Side-chain edits to a minibinder against C2-DOMAIN ABA-RELATED 2

The target was the protein C2-DOMAIN ABA-RELATED 2 from Cryptomeria japonica: MAAAAAAILKLHISKGTDLAVRDMWTSDPYVVVRLGHQKVKTRVVKNNLNPVWDEDLTLFVPHSEPLVLKLEVFDKDRMSKDDQMGNGEVDLGDLASAARMLKTSPAQSLAMKNKEGSPCIKCVDGHMVQQVFLDLQNVESGQLELHIKWVDFTH

The starting design was a 77-residue minibinder: METYELDGYKVELRIFQDEKNVPGIAAIKFPDGNDIFAYFENGELKGAIAENEKYSPILDKFAKFGFKEYKKLVKEQ

Predicted complex (target, then binder):
């Protein structure tokens, strides 16, 4: 039983919608997701302000600290540096609490299915999943759609 | 991303590894979209998870497979 991390996060980066134009040439968006010192990124979708990535990214959850995902959308190959097409954060506190309840209190977790209080968080096939529609900040327009699955060690 | 066949499954393997001093993760994706995850630290397999319990009987084998592929990448560095 060597569970060095609290859990695995499986992020499904679904799509971007109405992403802001940063330059007059092309828009080749990709998403960078950070959690602490971890950094993962999607593939680049070329020439599309409504990209569909449908890509799974994986991060680990350390045992300590409330966790905040930091997401940035970049436009690939603009000038010498990629331009940012907006950013946002997702606080994982509610997802972590829901996942802990599911793991430690099975009777209560059955009562939590389809419960109010956090309508974006549901139990799907034994895992807590948070659906997120993230309005991008520091930009004129744009939204990301993603869901975050908390995968506990079950040994 | 690479595709493999093991025990009659066609799986996709992706290694999530931030550079030195950060643990690595192998995500081994089955045709139904479920993953087996293997977690590595300091050159050692530290843990593994089957996202869907139906893959629990083959967890150890596939986690070791992911770790073996990870070691090939590190060795070529």

The site lay mostly on the target's strands. Target Ile8, Val40, Leu57, Thr58, Leu59 and Phe60 offered a largely nonpolar surface, which the binder covered with Phe16, Pro23, Ile25, Phe37 and Tyr39. Target Lys10, Glu55, Asp56 and Lys149 paired with opposite charges on the binder, and binder Ile49 rested on Val151 and Phe153, near the target's C terminus.

All structures and outcomes here were computed rather than measured, with changes in binding inferred from each variant's predicted interface. Each round edited the parent, meaning the best design up to that point.

In the first round, the F16P variant looked like a far worse binder than the parent in the prediction. Phe16, on the binder's second strand, had lain against target Val40, Leu57 and Thr58, whereas proline made no lasting contact. Proline also lacks the amide hydrogen used in strand pairing, so the cost probably combined lost packing with a disturbed sheet.

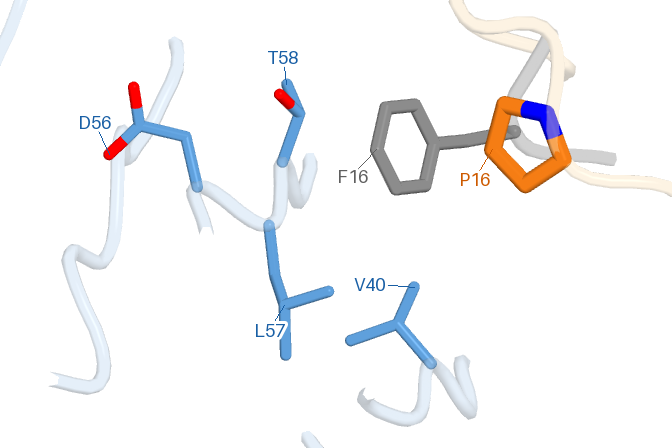
F16P beside target Val40, Leu57 and Thr58, with the old side chain in gray, the new one in orange and target residues in blue. Only one of the repeated predictions is pictured each time, with dashes for its possible hydrogen bonds; the text counts only contacts that most of the models share.

For K29V, the predicted strength of binding shrank sharply. Lys29, on the binder's third strand, had formed a salt bridge with target Asp56, despite sitting near the like charge of target Lys10. Valine did not engage the target, and binder Arg14 also lost its hydrogen bond to the backbone of target Lys41. The salt bridge was apparently worth more than any relief from repulsion.

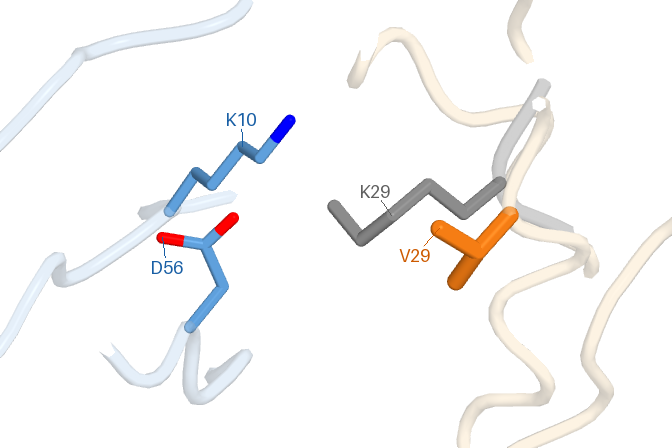
K29V with target Lys10 and Asp56.

Binding was next computed for E51Q, which hurt it badly. From a binder loop, Glu51 had packed against target Lys10 and Lys149 and formed salt bridges with them, alongside a backbone hydrogen bond with target His127. With glutamine, the binder could not be placed reliably. Since glutamine keeps roughly the same shape, the missing negative charge was the likely cause.

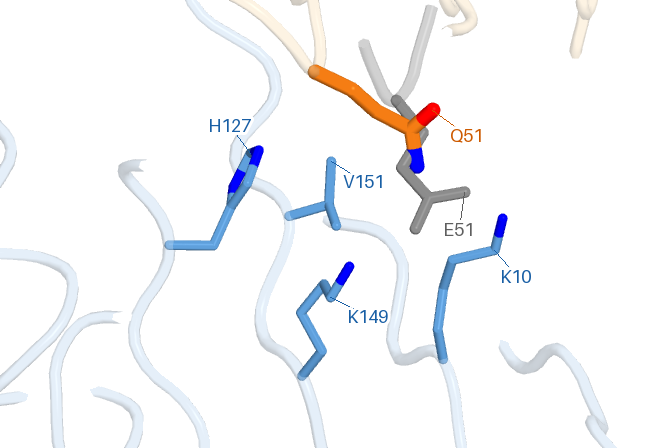
E51Q among target Lys10, His127, Lys149 and Val151.

After F37E, the binder was expected to bind much more loosely. Phe37, on its fourth strand, had covered target Ile8, Lys10 and Thr58, and the variant had no convincing docked arrangement. Even with a lysine nearby, a carboxylate was probably a poor substitute for the ring, because it offers little nonpolar surface and is costly to bury.

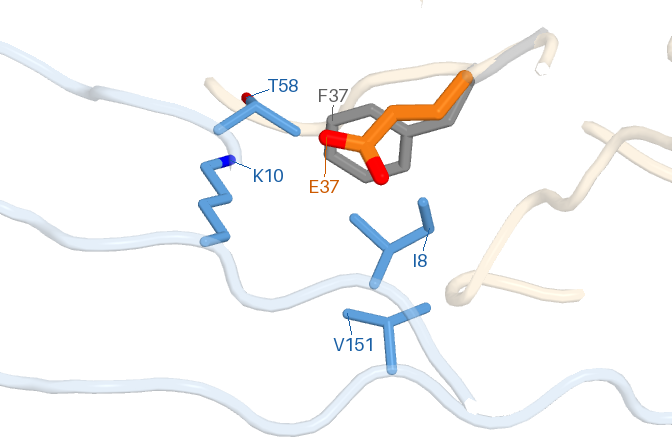
F37E laid onto the parent's pose, with target Ile8, Lys10, Thr58 and Val151.

In silico, the affinity of the K29Y variant declined steeply relative to the parent. Tyrosine only grazed target Asp56, where lysine had made a salt bridge. Binder Arg14 gained a hydrogen bond to the backbone of that aspartate, while binder Tyr39 lost touch with target Ala4. Neither valine nor a large aromatic could stand in here, which pointed to a need for the positive charge.

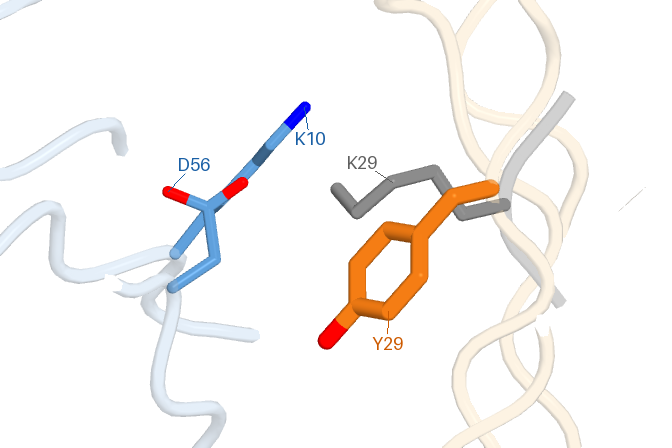
K29Y with target Lys10 and Asp56.

The G47E form of the binder was predicted to grip the target more tightly, and it became the parent. Gly47, on the binder's fifth strand, had made no stable contact, whereas glutamate lay against target Phe153. No new salt bridge appeared, so the benefit may have come from its methylene groups meeting the ring, or from replacing a flexible glycine within a strand.

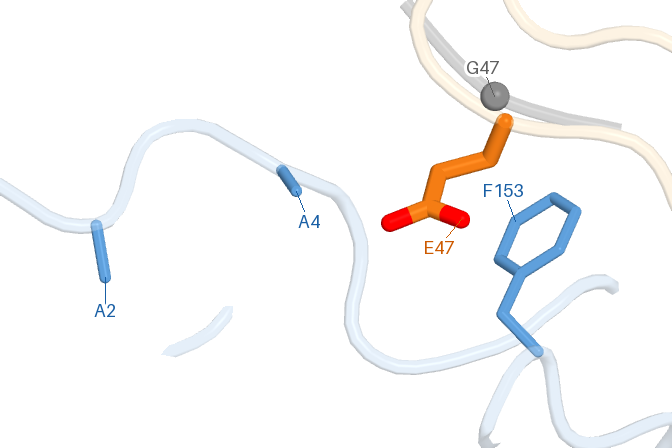
G47E near target Ala2, Ala4 and Phe153.

Modelled on this new background, the P23S variant looked like a much worse binder than the parent. Serine kept the contact that the binder's loop proline had made with target Phe60, but contacts on the second strand changed. Binder Arg14 gave up its bonds to target Lys41 and Glu55 and settled on Val40, while binder Phe16 exchanged target Leu57 for Gln38 and Phe60. The rigid proline may have been holding that strand in position.

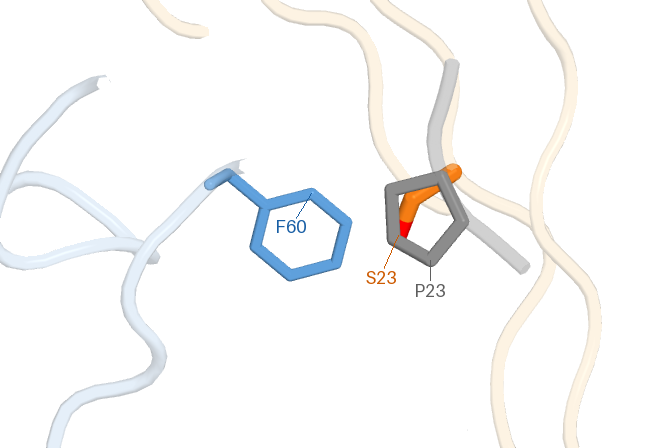
P23S beside target Phe60.

For Y39L, the computed strength of binding held about level, and the parent was kept. Tyr39, on the binder's fourth strand, had touched target Ala5 and Phe60, while leucine touched Ala4, Phe60 and Phe153. Binder Asp18 and Glu47 also picked up target Lys39 and Ala3, respectively. One way of packing seemed to serve as well as the other.

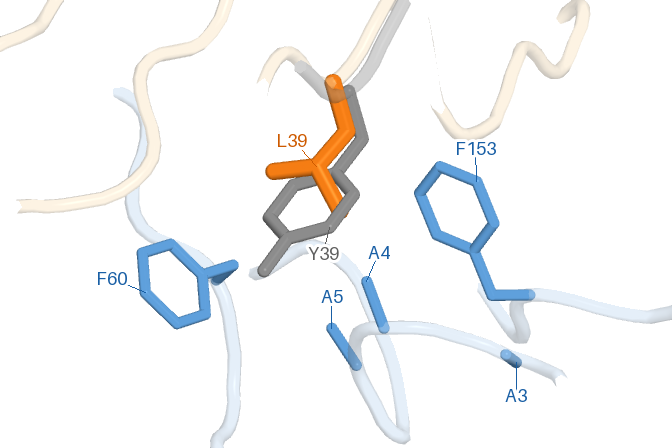
Y39L with target Ala4, Ala5, Phe60 and Phe153.

The next round evaluated I25L, which hurt predicted binding. Ile25, on the binder's third strand, had fitted against target Ile8, Thr58, Leu59 and Phe60, and leucine retained all but Ile8. These side chains are equal in size but branch at different carbons, so the loss suggested that shape mattered here beyond hydrophobicity.

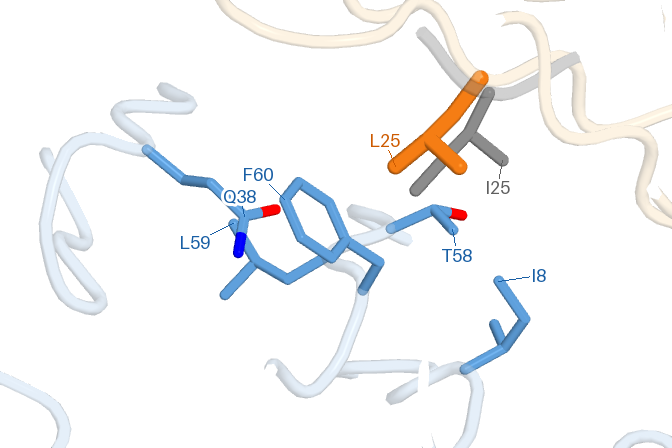
I25L among target Ile8, Thr58, Leu59 and Phe60.

After P23L, the modelled binder bound far more loosely. Leucine still met target Phe60, but the binder shifted on the target. Binder Arg14 again lost target Lys41 and Glu55, and binder Phe16 again traded target Leu57 for Gln38 and Phe60. A new hydrogen bond from binder Tyr39 to the backbone of target Ala5 did not compensate. Such similar damage from polar and nonpolar replacements implied that proline's backbone constraint was what counted.

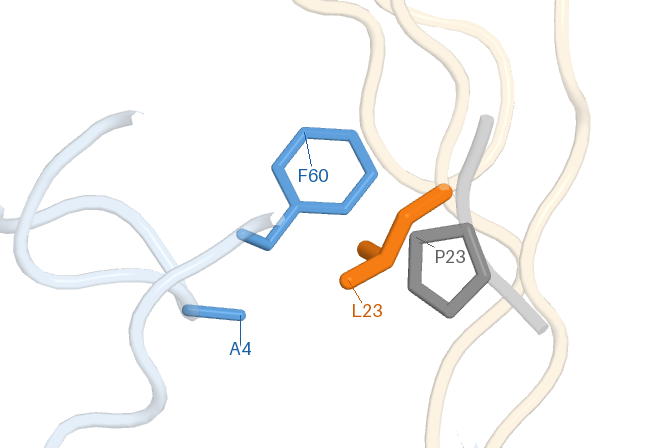
P23L beside target Ala4 and Phe60.

In silico, the affinity of the I49A variant improved over the parent. Ile49, on the binder's fifth strand, had contacted target Val151 and Phe153, and alanine kept only Phe153. However, binder Phe37 now reached Val151, binder Ala48 made a backbone-to-backbone hydrogen bond with target Thr154, and the backbone of binder Ala50 bonded to the same threonine. Removing bulk probably let the target's C-terminal segment lie closer along the strand. The parent now carried G47E+I49A.

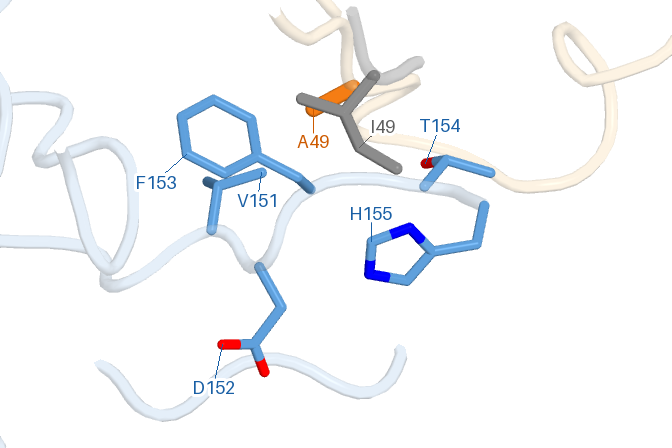
I49A alongside target Val151 through His155.

The L59I form of the binder was predicted to grip about as tightly as this parent, and was not carried forward. The binder's own Leu59, on its first helix, had rested on target Thr154. Isoleucine only brushed that residue, and the hydrogen bond from binder Ala50 disappeared, suggesting that neither interaction was decisive.

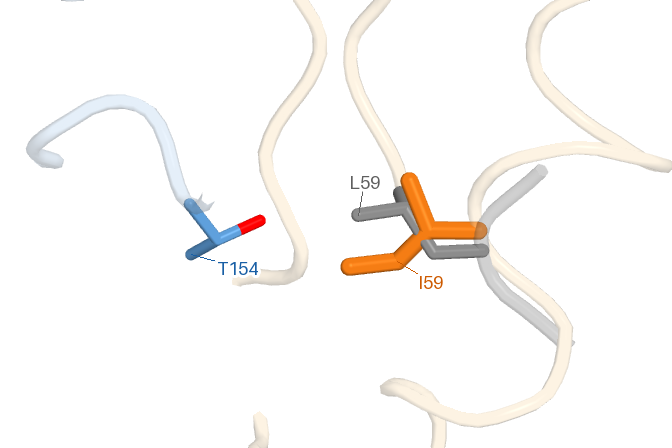
L59I beside target Thr154.

The I25V variant looked neither better nor worse than the parent in the prediction, so isoleucine stayed. Valine let go of target Leu59 but held Ile8, Thr58 and Phe60. Like isoleucine, and unlike leucine, it branches at the beta carbon. Although leucine had been tried on an earlier parent, the comparison suggested that this branching and the contact with target Ile8 mattered more than size.

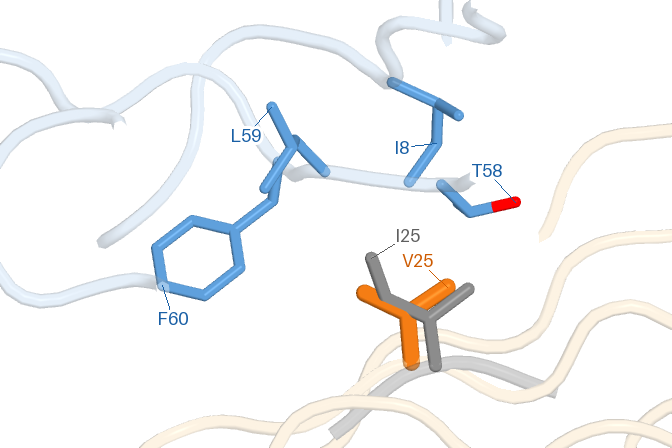
I25V among target Ile8, Thr58, Leu59 and Phe60.

When Y39L was tried on the G47E+I49A parent, the predicted strength of binding persisted. Binder Tyr39 by now touched target Ala5, Phe60 and Phe153, and leucine kept the phenylalanines while dropping Ala5. Tyrosine was retained, though nonpolar contact with those rings seemed sufficient without an aromatic ring or hydroxyl on the binder's side.

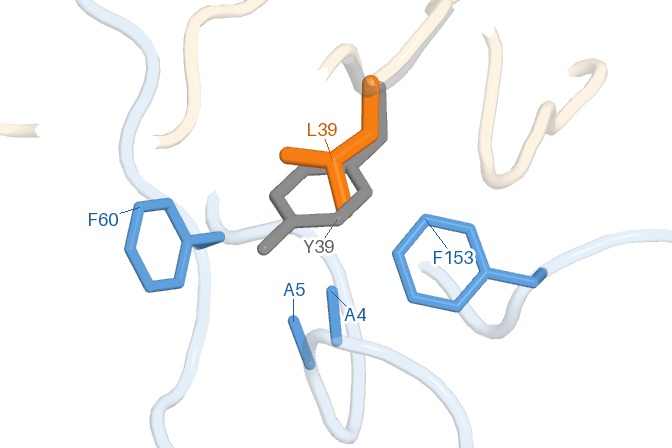
Y39L near target Ala4, Ala5, Phe60 and Phe153.

Binding was then modelled for E47L, which hurt it severely. Binder Glu47 had leaned on target Phe153, but with leucine no dependable binding pose emerged. The contacts did not explain this, since leucine would ordinarily suit a phenylalanine and even glycine had allowed the binder to dock. The position may be partly exposed and unsuited to nonpolar bulk.

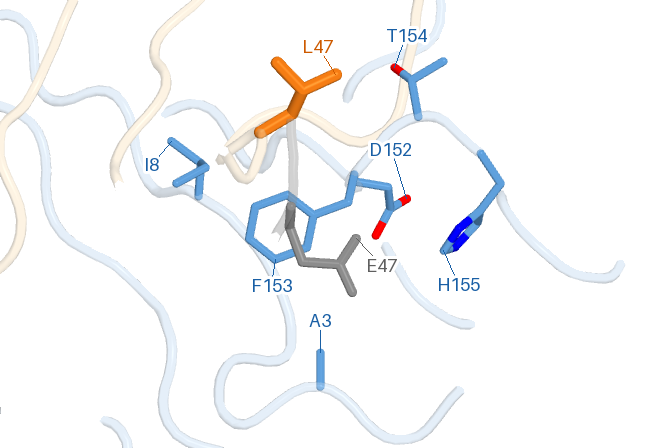
E47L laid onto the parent's pose, with target Ala3, Ile8 and Asp152 through His155.

After L59M, the binder was expected to bind much as before, and the parent stood. Methionine preserved the helix's contact with target Thr154 and extended to His155. That histidine ends the target chain and may be too mobile for the extra contact to add much.

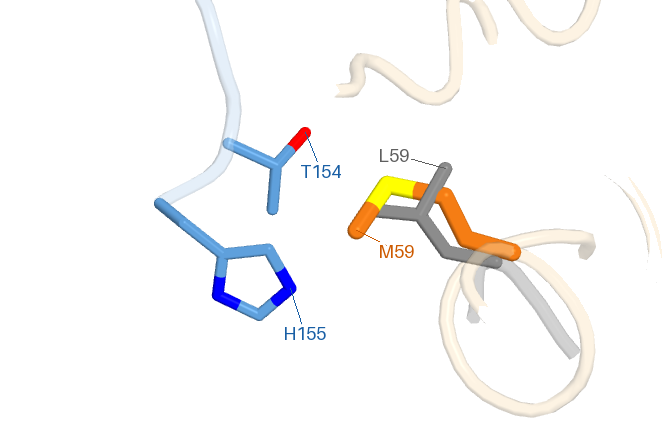
L59M with target Thr154 and His155.

In silico, the affinity of the S56D variant was on par with the parent, which was kept. Ser56, in a binder loop, had only skimmed target Thr154, and aspartate did the same. The added charge found no partner, which probably explained its lack of effect.

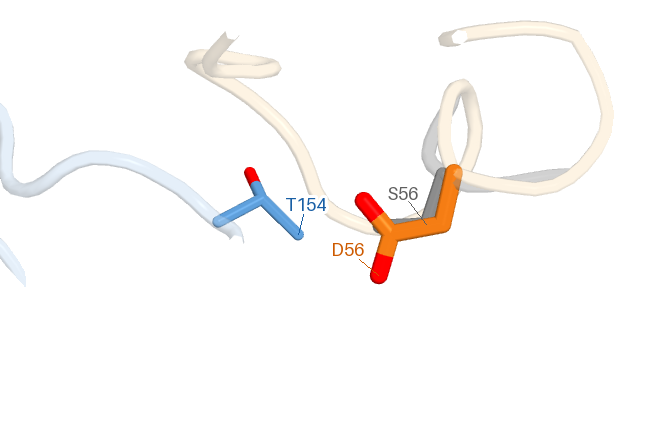
S56D beside target Thr154.

The G43L form was computed to hold the target about as tightly as the parent, and was not adopted. Neither glycine nor leucine made a persistent target contact from this binder loop, which appeared to lie outside the interface.

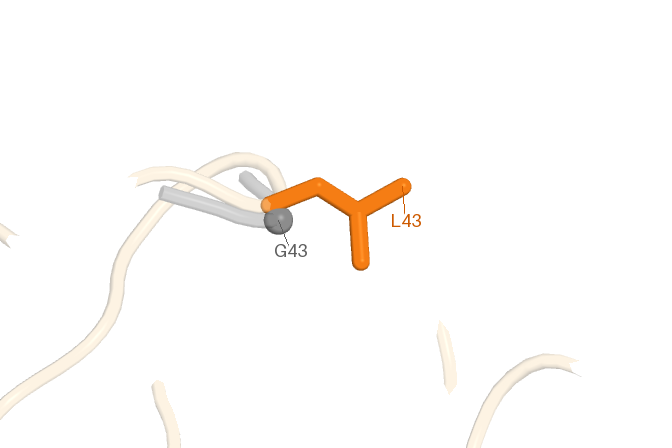
G43L, with no target residue close enough to be drawn.

The best design overall was G47E+I49A, predicted to bind far better than the start through a confidently modelled interface: METYELDGYKVELRIFQDEKNVPGIAAIKFPDGNDIFAYFENGELKEAAAENEKYSPILDKFAKFGFKEYKKLVKEQ

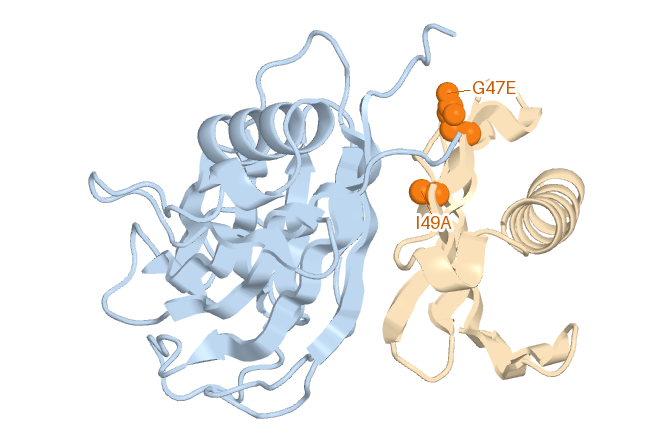
The whole final complex, with the target in pale blue, the binder in pale orange and the side chains changed by G47E+I49A as orange spheres.

For this target, the predictions favored a nonpolar centre, with binder Phe16 over target Val40, Leu57 and Thr58, and binder Phe37 over target Ile8, Lys10, Thr58 and Val151. Binder position 25 did best with a beta-branched isoleucine or valine reaching target Ile8, while position 39 accepted tyrosine or leucine against target Phe60 and Phe153. Around that centre they favored matched charges, above all binder Glu51 with target Lys10 and Lys149, and binder Lys29 with target Asp56. Binder Arg14 and Asp35 also made salt bridges, though neither was edited. Along the target's C-terminal segment, they preferred glutamate at binder position 47 and a small alanine at 49, which apparently left room for backbone hydrogen bonding to target Thr154.

The predictions argued against neutralizing binder positions 29 or 51, replacing the loop proline at 23, or introducing proline at 16, glutamate at 37, or leucine at 25 or 47. The edits tried at binder positions 43, 56 and 59 made little predicted difference.